Engineer: The target is a DUF4402 domain-containing protein from Novosphingobium. Its site combines a helix near the N-terminus with a groove between beta strands, and the binder is an 89-residue minibinder.

Target sequence: MALIHRGTRIMRKIKHAVAVLVAGFGSLTAPHALAASANTSVVGGTASAQVAAPLQLVAVNALQFGSMAQPQVGGTLTISPSGAISTTGDMGTATAVMQTTARSAASFNVTGIAGMMFTATGVSQVTISNGSARMTVGQFTINGTFSGGQIGANGTYTFNIGGTLTAAAGQAPGTYSGTFPITVAYN

Starting binder: SEEVKREYIRLFSEIEQLLMRLIAGEDEDETARRLDEALERFKKFVKENPGVGEEVRNMPTPSEIPIIAHLIPKDMPEEEIERKVKELQ

Folding the sequences together gives this model.
């Protein structure tokens, strides 16, 4: 008997505290959606609360260009945000001989206040390395716009990011890795 | 000001930590009492500093996306190429 009343009181206090945090963000346009998003973040035990902005990014997939043969001429391999592949130079031949490799656009989730608009900002190119040799990755594309995205009713937004790998003639073999920096902010 | 934003972050984080303890069932009566006190401090602070939530909300969040590519030597024997491709999947 007393445990049932304690459980009801505790749940009500949790909901009140979440509503206070939501109201503290100063948005009045979507308070119910905002409360649902904050509930999900708190119940999920998010560790990112220390930043005080509930906007978080979680990588789901890397930008994977997969395996390819060393090109003789060089060129580009482009992956679109949908995962479609295109090539220039002899990169078509280089990729065709490696049919069983996984290639994918990057994807990651933005978690935040439902209904809020945000902006994602990246860079024009980066360098990836196998320890000694380098290639560039640039011409990044997304399945939205860098000027705006809207957090969904479930408190998330998914980015897919494509890019273009440039390889030189005789590009040194090996596993190349690096990172693409991205910054998100509410509007 | 930067001091006002830091205090907002501190108050917000205190409430989140107390919520996590309360959800976990840790020392429920004391945690609930501390949560009430933290909520009142936060409400007062936000009332005294209108717009601070928007300022903190607008702070940028940086992240990094991994990029991976594998180049296989052109002169590698065909049997070794097939094994390597499967290994790198």

How do they meet?

Analyst: Every structure and binding outcome here is computed, and nothing is measured. Binder helices 1 and 2 cradle the target helix, the binder's single strand pairs with both edges of the groove, and helices 3 and 4 add flanking contacts. Each step modifies the template, meaning the best binder so far.

Engineer: What happens with Ile65 to Ala and Ile67 to Phe, both in the strand?

Analyst: Predicted affinity is far lower. In the template, Ile65 lies against target Phe108, Phe180 and Ile182, while Ile67 fills a pocket that includes target Leu63, Ile128, Val137 and Phe140. The variant has no reliable pose. Phenylalanine may crowd that pocket, but its effect cannot be separated from the shortening at position 65.

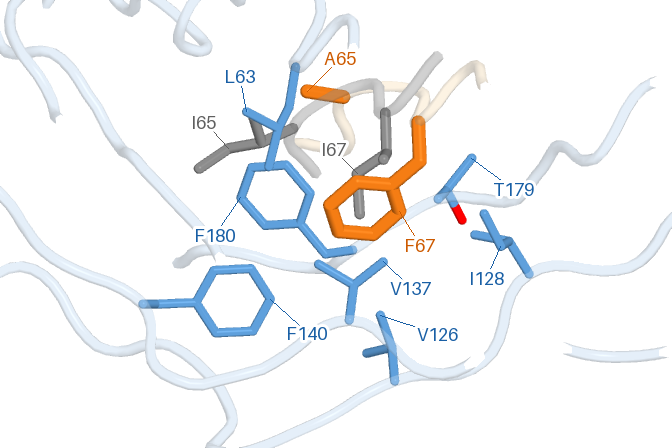
Ile67 to Phe and Ile65 to Ala, with old side chains gray, new ones orange, and target residues including Leu63, Val137 and Phe180 blue. Throughout, dashed lines are the polar contacts of just the one model drawn; only those that persist from model to model count as bonds in the text.

Engineer: And Asp36 to Tyr in helix 2, with His70 to Arg in the strand?

Analyst: That ranks worse. Asp36 forms a salt bridge with target Lys13, and His70 hydrogen-bonds to target Thr175. Tyrosine lacks the negative charge and arginine has a different reach, so either could be responsible, though the variant's placement is too uncertain to tell.

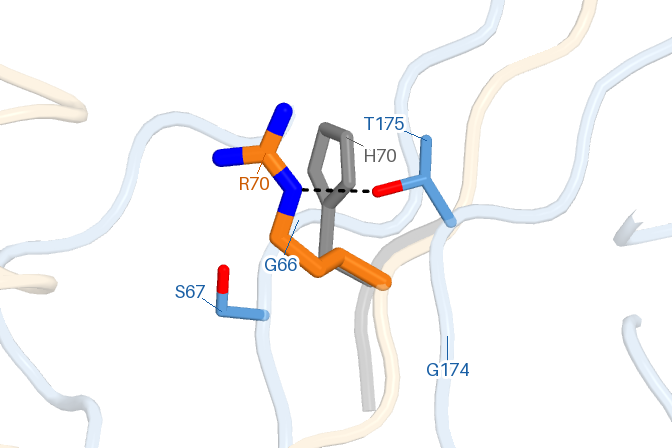
His70 to Arg beside target Gly66, Ser67 and Thr175.

Engineer: What about Glu54 to Val in helix 3, with Ile65 to Tyr?

Analyst: The pair is predicted to bind worse. Glu54 only grazes target Phe25 and Gly26, whereas Ile65 sits in the groove. A bulky tyrosine might fit poorly beside target Phe108 and Phe180, but there is no dependable pose to confirm it.

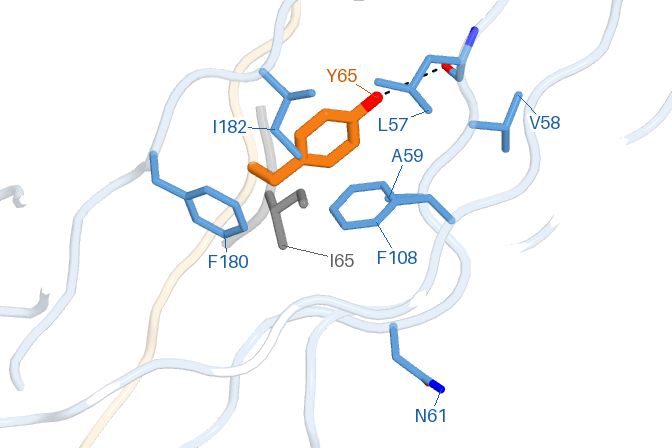
Ile65 to Tyr among target Phe108, Phe180 and Ile182.

Engineer: How do Glu28 to Trp in helix 2 and Asn58 to Tyr in helix 3 fare?

Analyst: The ranking is about the same, so the template stays. Position 28 trades a salt bridge with target Arg6 for packing against Arg6 and Ile10. Tyr58 rests on target Tyr186 and Asn187, which asparagine hardly reaches. The extra aromatic surface brings no net gain.

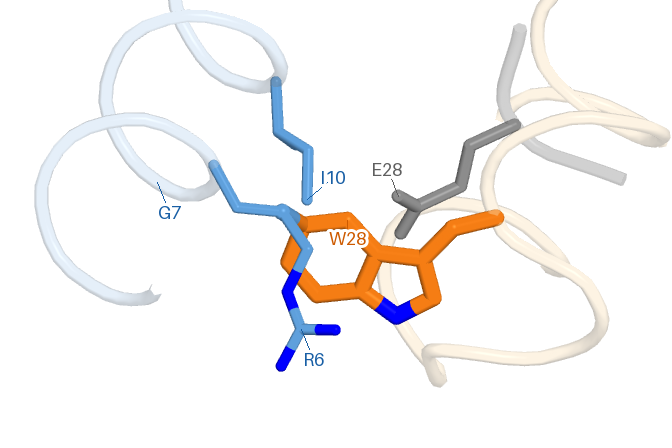
Glu28 to Trp near target Arg6 and Ile10.

Engineer: Pro62 to Ala in the strand, with Val85 to Ile in helix 4?

Analyst: Predicted affinity is essentially unchanged, and neither is kept. Position 62 stays at the fringe of target Ile182 and Thr183. The longer Ile85 retains target Thr101 and reaches Met98, while binder Thr61 loses its packing against target Val184.

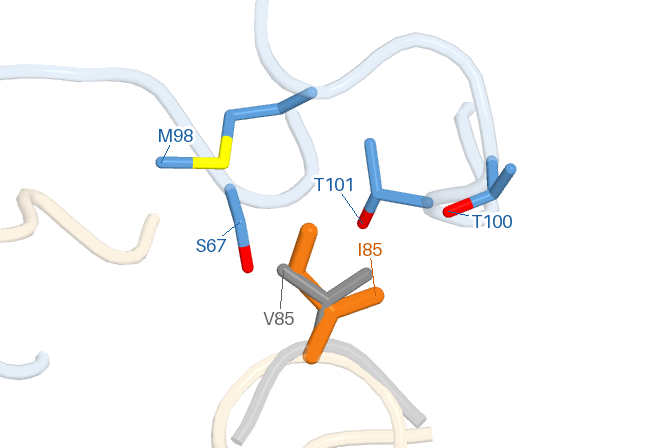
Val85 to Ile beside target Met98 and Thr101.

Engineer: What follows from Val56 to Pro in helix 3 and Gln89 to Arg at the C-terminus?

Analyst: They are predicted to diminish binding. Val56 only brushes target Ala52 and Ala53, while Gln89 hydrogen-bonds to the backbone of target Thr100. The new contacts are uncertain. Proline could distort helix 3, or arginine could forfeit that bond.

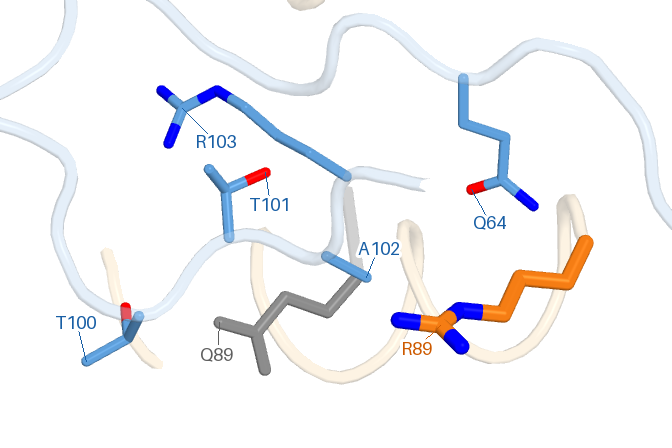
Gln89 to Arg near target Thr100 and Thr101, with the variant laid onto the template's pose.

Engineer: And Leu39 to Trp in helix 2, with Lys74 to His in the loop after the strand?

Analyst: This ranks about level and is not adopted. Leu39 touches target Ala17 and Val20, but Trp39 meets target Ala38 and Val42, and binder Phe12 and Ile15 leave target Leu21, suggesting a rearranged helical interface. Position 74 exchanges contact with target Gln72 for a backbone hydrogen bond to Gln70.

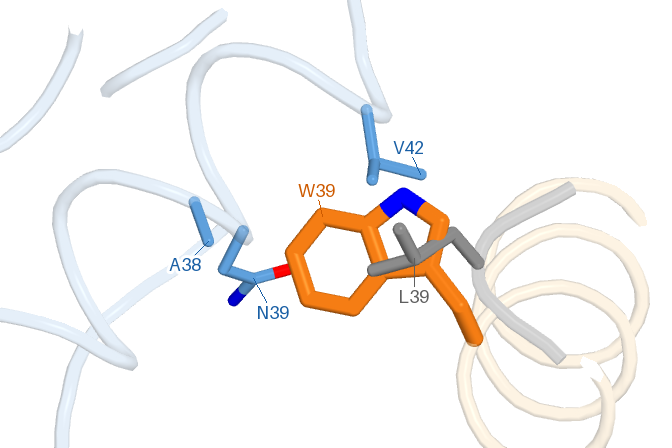
Leu39 to Trp near target Ala38 and Val42, with the old binder laid onto the new pose.

Engineer: What do Tyr8 to Phe and Phe12 to Trp do in helix 1?

Analyst: Predicted affinity is higher, and this becomes the template. Phe8 gives up the hydrogen bond to the backbone of target Gly24 but lies against Gly24 and Phe25. Trp12 keeps target Leu21 and Phe25, adds Ala53 and Ile113, and hydrogen-bonds to the backbone of Val51. Its larger ring, with an NH donor, plausibly suits this mostly nonpolar patch, although the credit belongs to the pair.

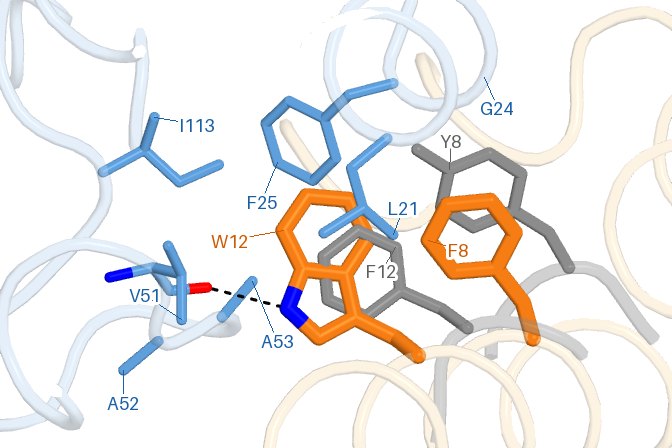
Phe12 to Trp and Tyr8 to Phe with target Leu21, Gly24, Phe25 and Val51.

Engineer: Met20 to His in helix 1, with Asp29 to Tyr in helix 2?

Analyst: The ranking hardly moves, and the template stands. Met20 leans on target Ala47 and Ser48, whereas His20 hydrogen-bonds to the backbone of target Ala49, perhaps an even trade. Asp29 only skims target Arg6 in this template, and Tyr29 finds no consistent partner.

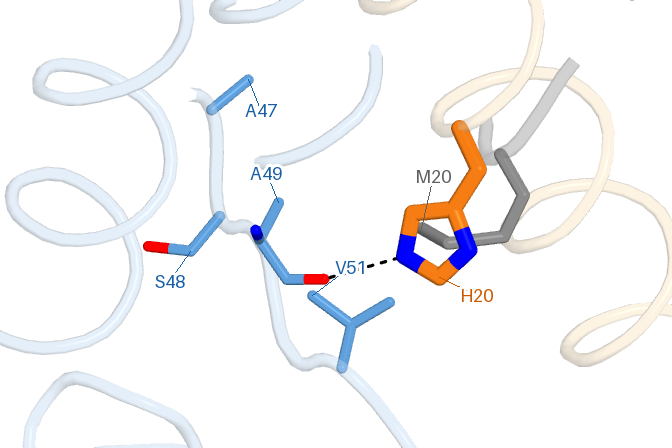
Met20 to His beside target Ala47, Ser48 and Ala49.

Engineer: How about Thr61 to Ser in the strand and Leu88 to Lys in helix 4?

Analyst: Predicted binding is much the same, so neither carries forward. Ser61 preserves threonine's hydrogen bonds to the backbones of target Leu55 and Val184, suggesting the methyl group is dispensable. Leu88 scarcely meets target Ser67 and Thr175, and lysine makes no lasting contact.

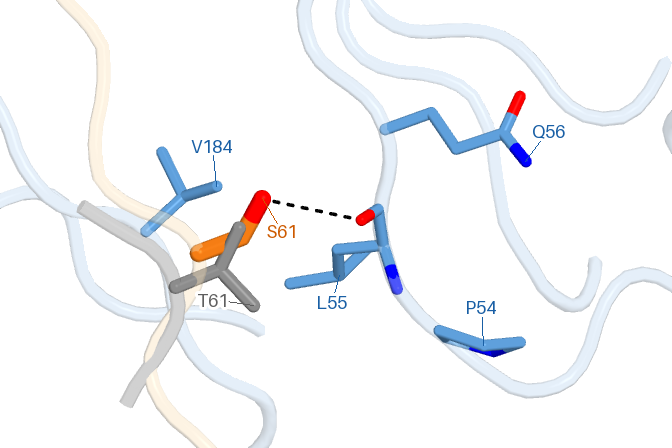
Thr61 to Ser with target Leu55 and Val184.

Engineer: And Thr61 to Asn with Leu71 to Lys, at opposite ends of the strand?

Analyst: That step ranks far lower. Asn61 loses the hydrogen bond to target Leu55 but stays paired with Val184. Leu71 nestles among target Met68, Met135, Pro173 and Tyr176, whereas Lys71 leaves that pocket for target Thr175, and neighboring binder His70 loses hydrogen bonds. The cost of burying a charge is a likely cause, though the lysine is not tested alone.

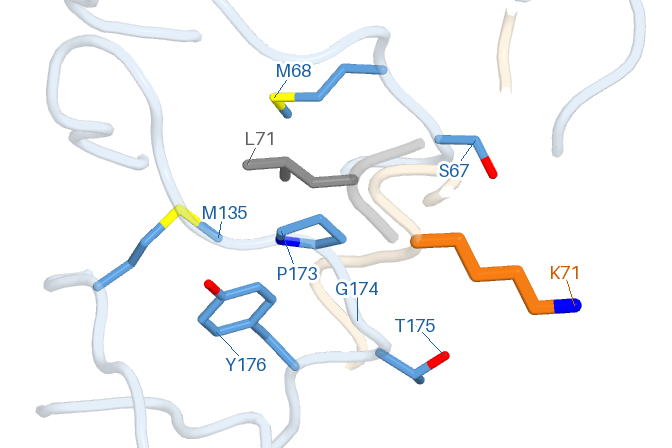
Leu71 to Lys with target Met68, Met135, Thr175 and Tyr176.

Engineer: What about Thr61 to Ile with Ile65 to Glu?

Analyst: It ranks about equal, leaving the template in place. Ile61 loses the hydrogen bond to target Leu55 but contacts Leu55 and Val184. Glu65 still lies against target Phe108 and Phe180, though no longer Ile161 or Ile182. Both retain their backbone pairing, which may explain why even a charged side chain is tolerated here.

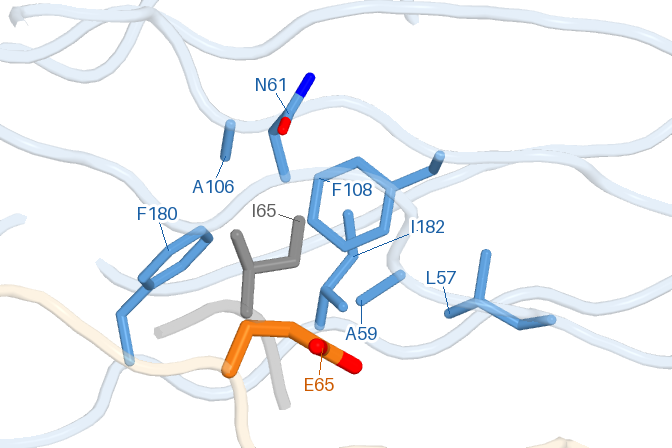
Ile65 to Glu among target Phe108, Phe180 and Ile182.

Engineer: Leu35 to Ser in helix 2, with Pro73 to Met just past the strand?

Analyst: The variant is predicted to bind far worse. Leu35 sits against target Lys13 and Ala17, and Pro73 against target Pro173. No trustworthy pose emerges. Serine removes nonpolar surface and methionine frees a constrained backbone, so either or both may matter.

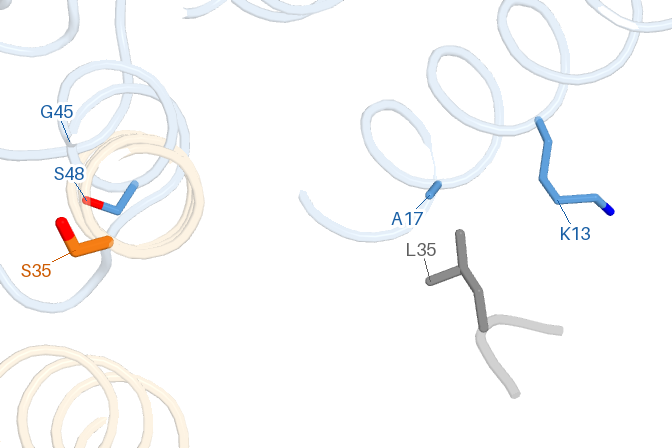
Leu35 to Ser near target Lys13 and Ala17, with the variant laid onto the template's pose.

Engineer: What comes of Arg57 to Gly in helix 3 and Leu71 to Phe?

Analyst: Predicted affinity is much lower. Arg57 lies along target Phe25, Met116 and Tyr186 and hydrogen-bonds to nearby target backbone; glycine loses nearly all of that. Phe71 remains in the pocket by target Met68 and Met135 and keeps its backbone bond to Gly174. The contacts point toward the missing arginine, but strain from the larger ring is also possible.

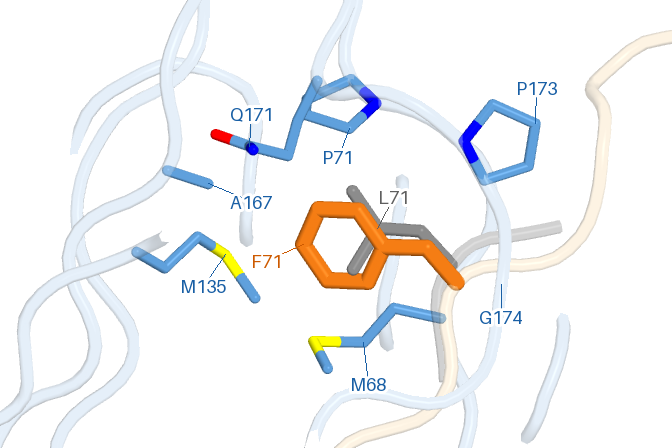
Leu71 to Phe among target Met68, Met135 and Pro173.

Engineer: And Asn58 to Leu, with Ala69 to Lys in the strand?

Analyst: Together they rank far worse. Asn58 is peripheral, near target Ala185 and Tyr186, while Ala69 pairs with the backbone of target Tyr176. The variant cannot be placed with confidence. A long, charged lysine probably fits badly in this nonpolar stretch of groove, though the leucine may contribute.

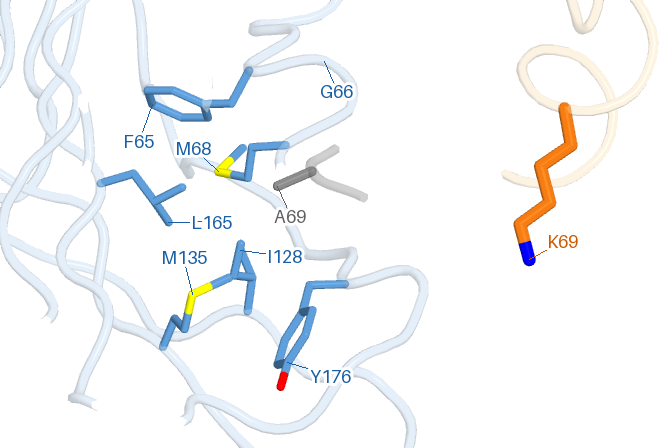
Ala69 to Lys near target Phe65, Met135 and Tyr176, with the variant laid onto the template's pose.

Engineer: How do Ile15 to Ala in helix 1 and Lys74 to Arg compare?

Analyst: They are predicted to boost binding, and both enter the template. Ala15 largely withdraws from target Leu21, which binder Leu39 now touches, and binder Trp12 shifts its hydrogen bond from target Val51 to Leu21. Arg74 keeps lysine's contact with target Gln72, adding a hydrogen bond to the Gln70 backbone and a salt bridge with Asp90. Arginine's broad charged tip may link those loops, although the helical repacking could also help.

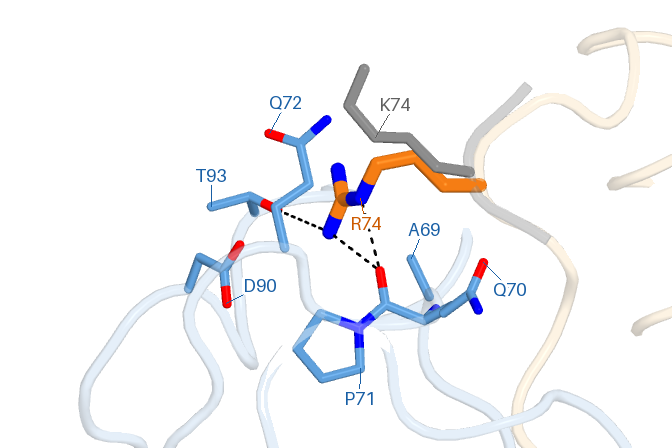
Lys74 to Arg with target Gln70, Gln72 and Asp90.

Engineer: Leu22 to Trp in helix 1, with Val56 to Leu?

Analyst: This ranks much lower. Trp22 meets the same target residues as leucine, Ile10, Lys13 and Ile14, and position 56 still only grazes target Phe25, so the direct contacts explain little. Binder Leu19 loses target Ile14 and binder Asp29 loses its salt bridge to target Arg9, hinting that the bulky ring displaces the helices.

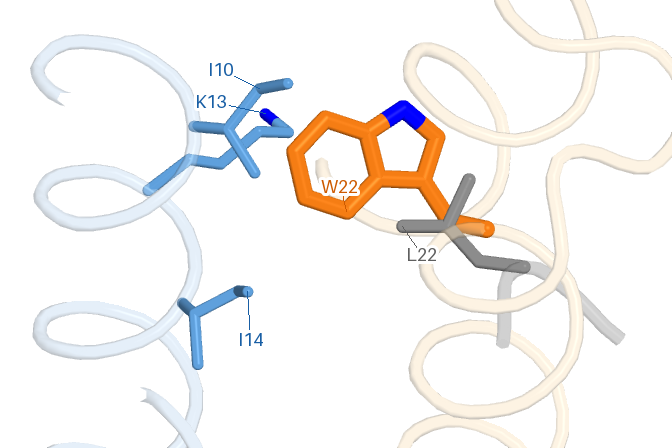
Leu22 to Trp near target Ile10, Lys13 and Ile14, with the old binder laid onto the new pose.

Engineer: What about Phe42 to Ile in helix 2, with Glu54 to Arg?

Analyst: The pair is predicted to diminish binding sharply. Phe42 spans target Val20, Leu21 and Gly24, while Ile42 hardly reaches Leu21. Position 54 swaps a hydrogen bond to the backbone of target Ser27 for one to Phe25. Losing the ring's coverage seems the likelier cause, but the substitutions are not separated.

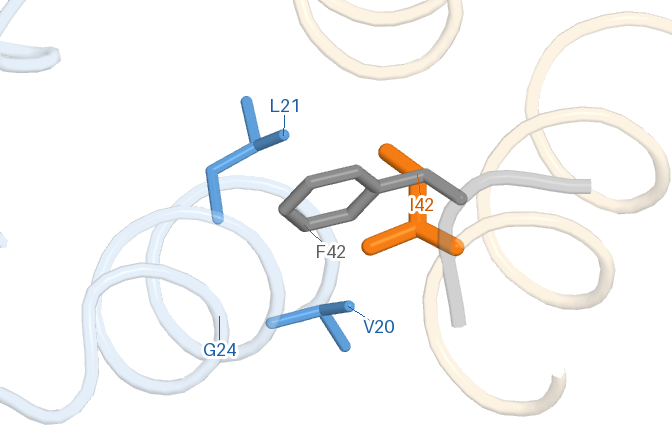
Phe42 to Ile beside target Val20, Leu21 and Gly24.

Engineer: Which design ranks best overall?

Analyst: The template carrying Tyr8 to Phe, Phe12 to Trp, Ile15 to Ala and Lys74 to Arg. It ranks far better than the start, and its interface is predicted with confidence.

Final binder: SEEVKREFIRLWSEAEQLLMRLIAGEDEDETARRLDEALERFKKFVKENPGVGEEVRNMPTPSEIPIIAHLIPRDMPEEEIERKVKELQ

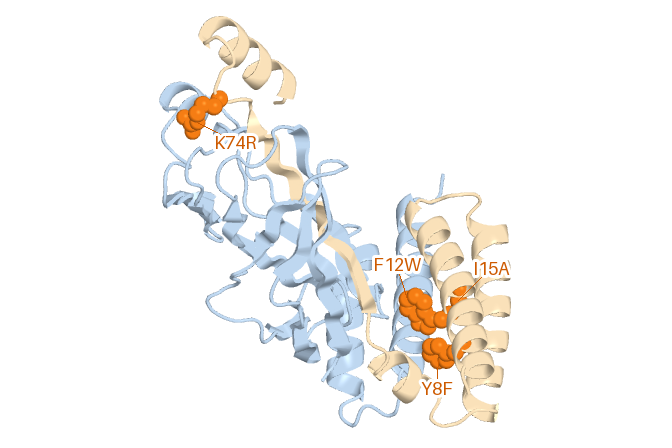
The whole final complex, with the target pale blue, the binder pale orange, and side chains that differ from the start as orange spheres.

Engineer: So what does this target want from a binder?

Analyst: The predictions favor a binder strand paired along the groove from position 61 to 72, with nonpolar side chains sized to their pockets: isoleucine at 67, alanine at 69 and leucine at 71. Position 61 accepts serine, and isoleucine there is tolerated together with glutamate at 65.

Against the target helix, they favor aromatics at binder positions 8, 12 and 42, including tryptophan at 12, and leucines at 22 and 35, while alanine suffices at 15. Acidic binder residues face target Arg6, Arg9 and Lys13, and binder arginines at 57 and 74 combine packing with polar bonds near either end of the strand.

Since the substitutions come in pairs, each warning is an inference. The predictions argue against lysine at 69 or 71, large rings at 22, 65 or 67, proline at 56, and trimming the side chains at 35, 42 or 57.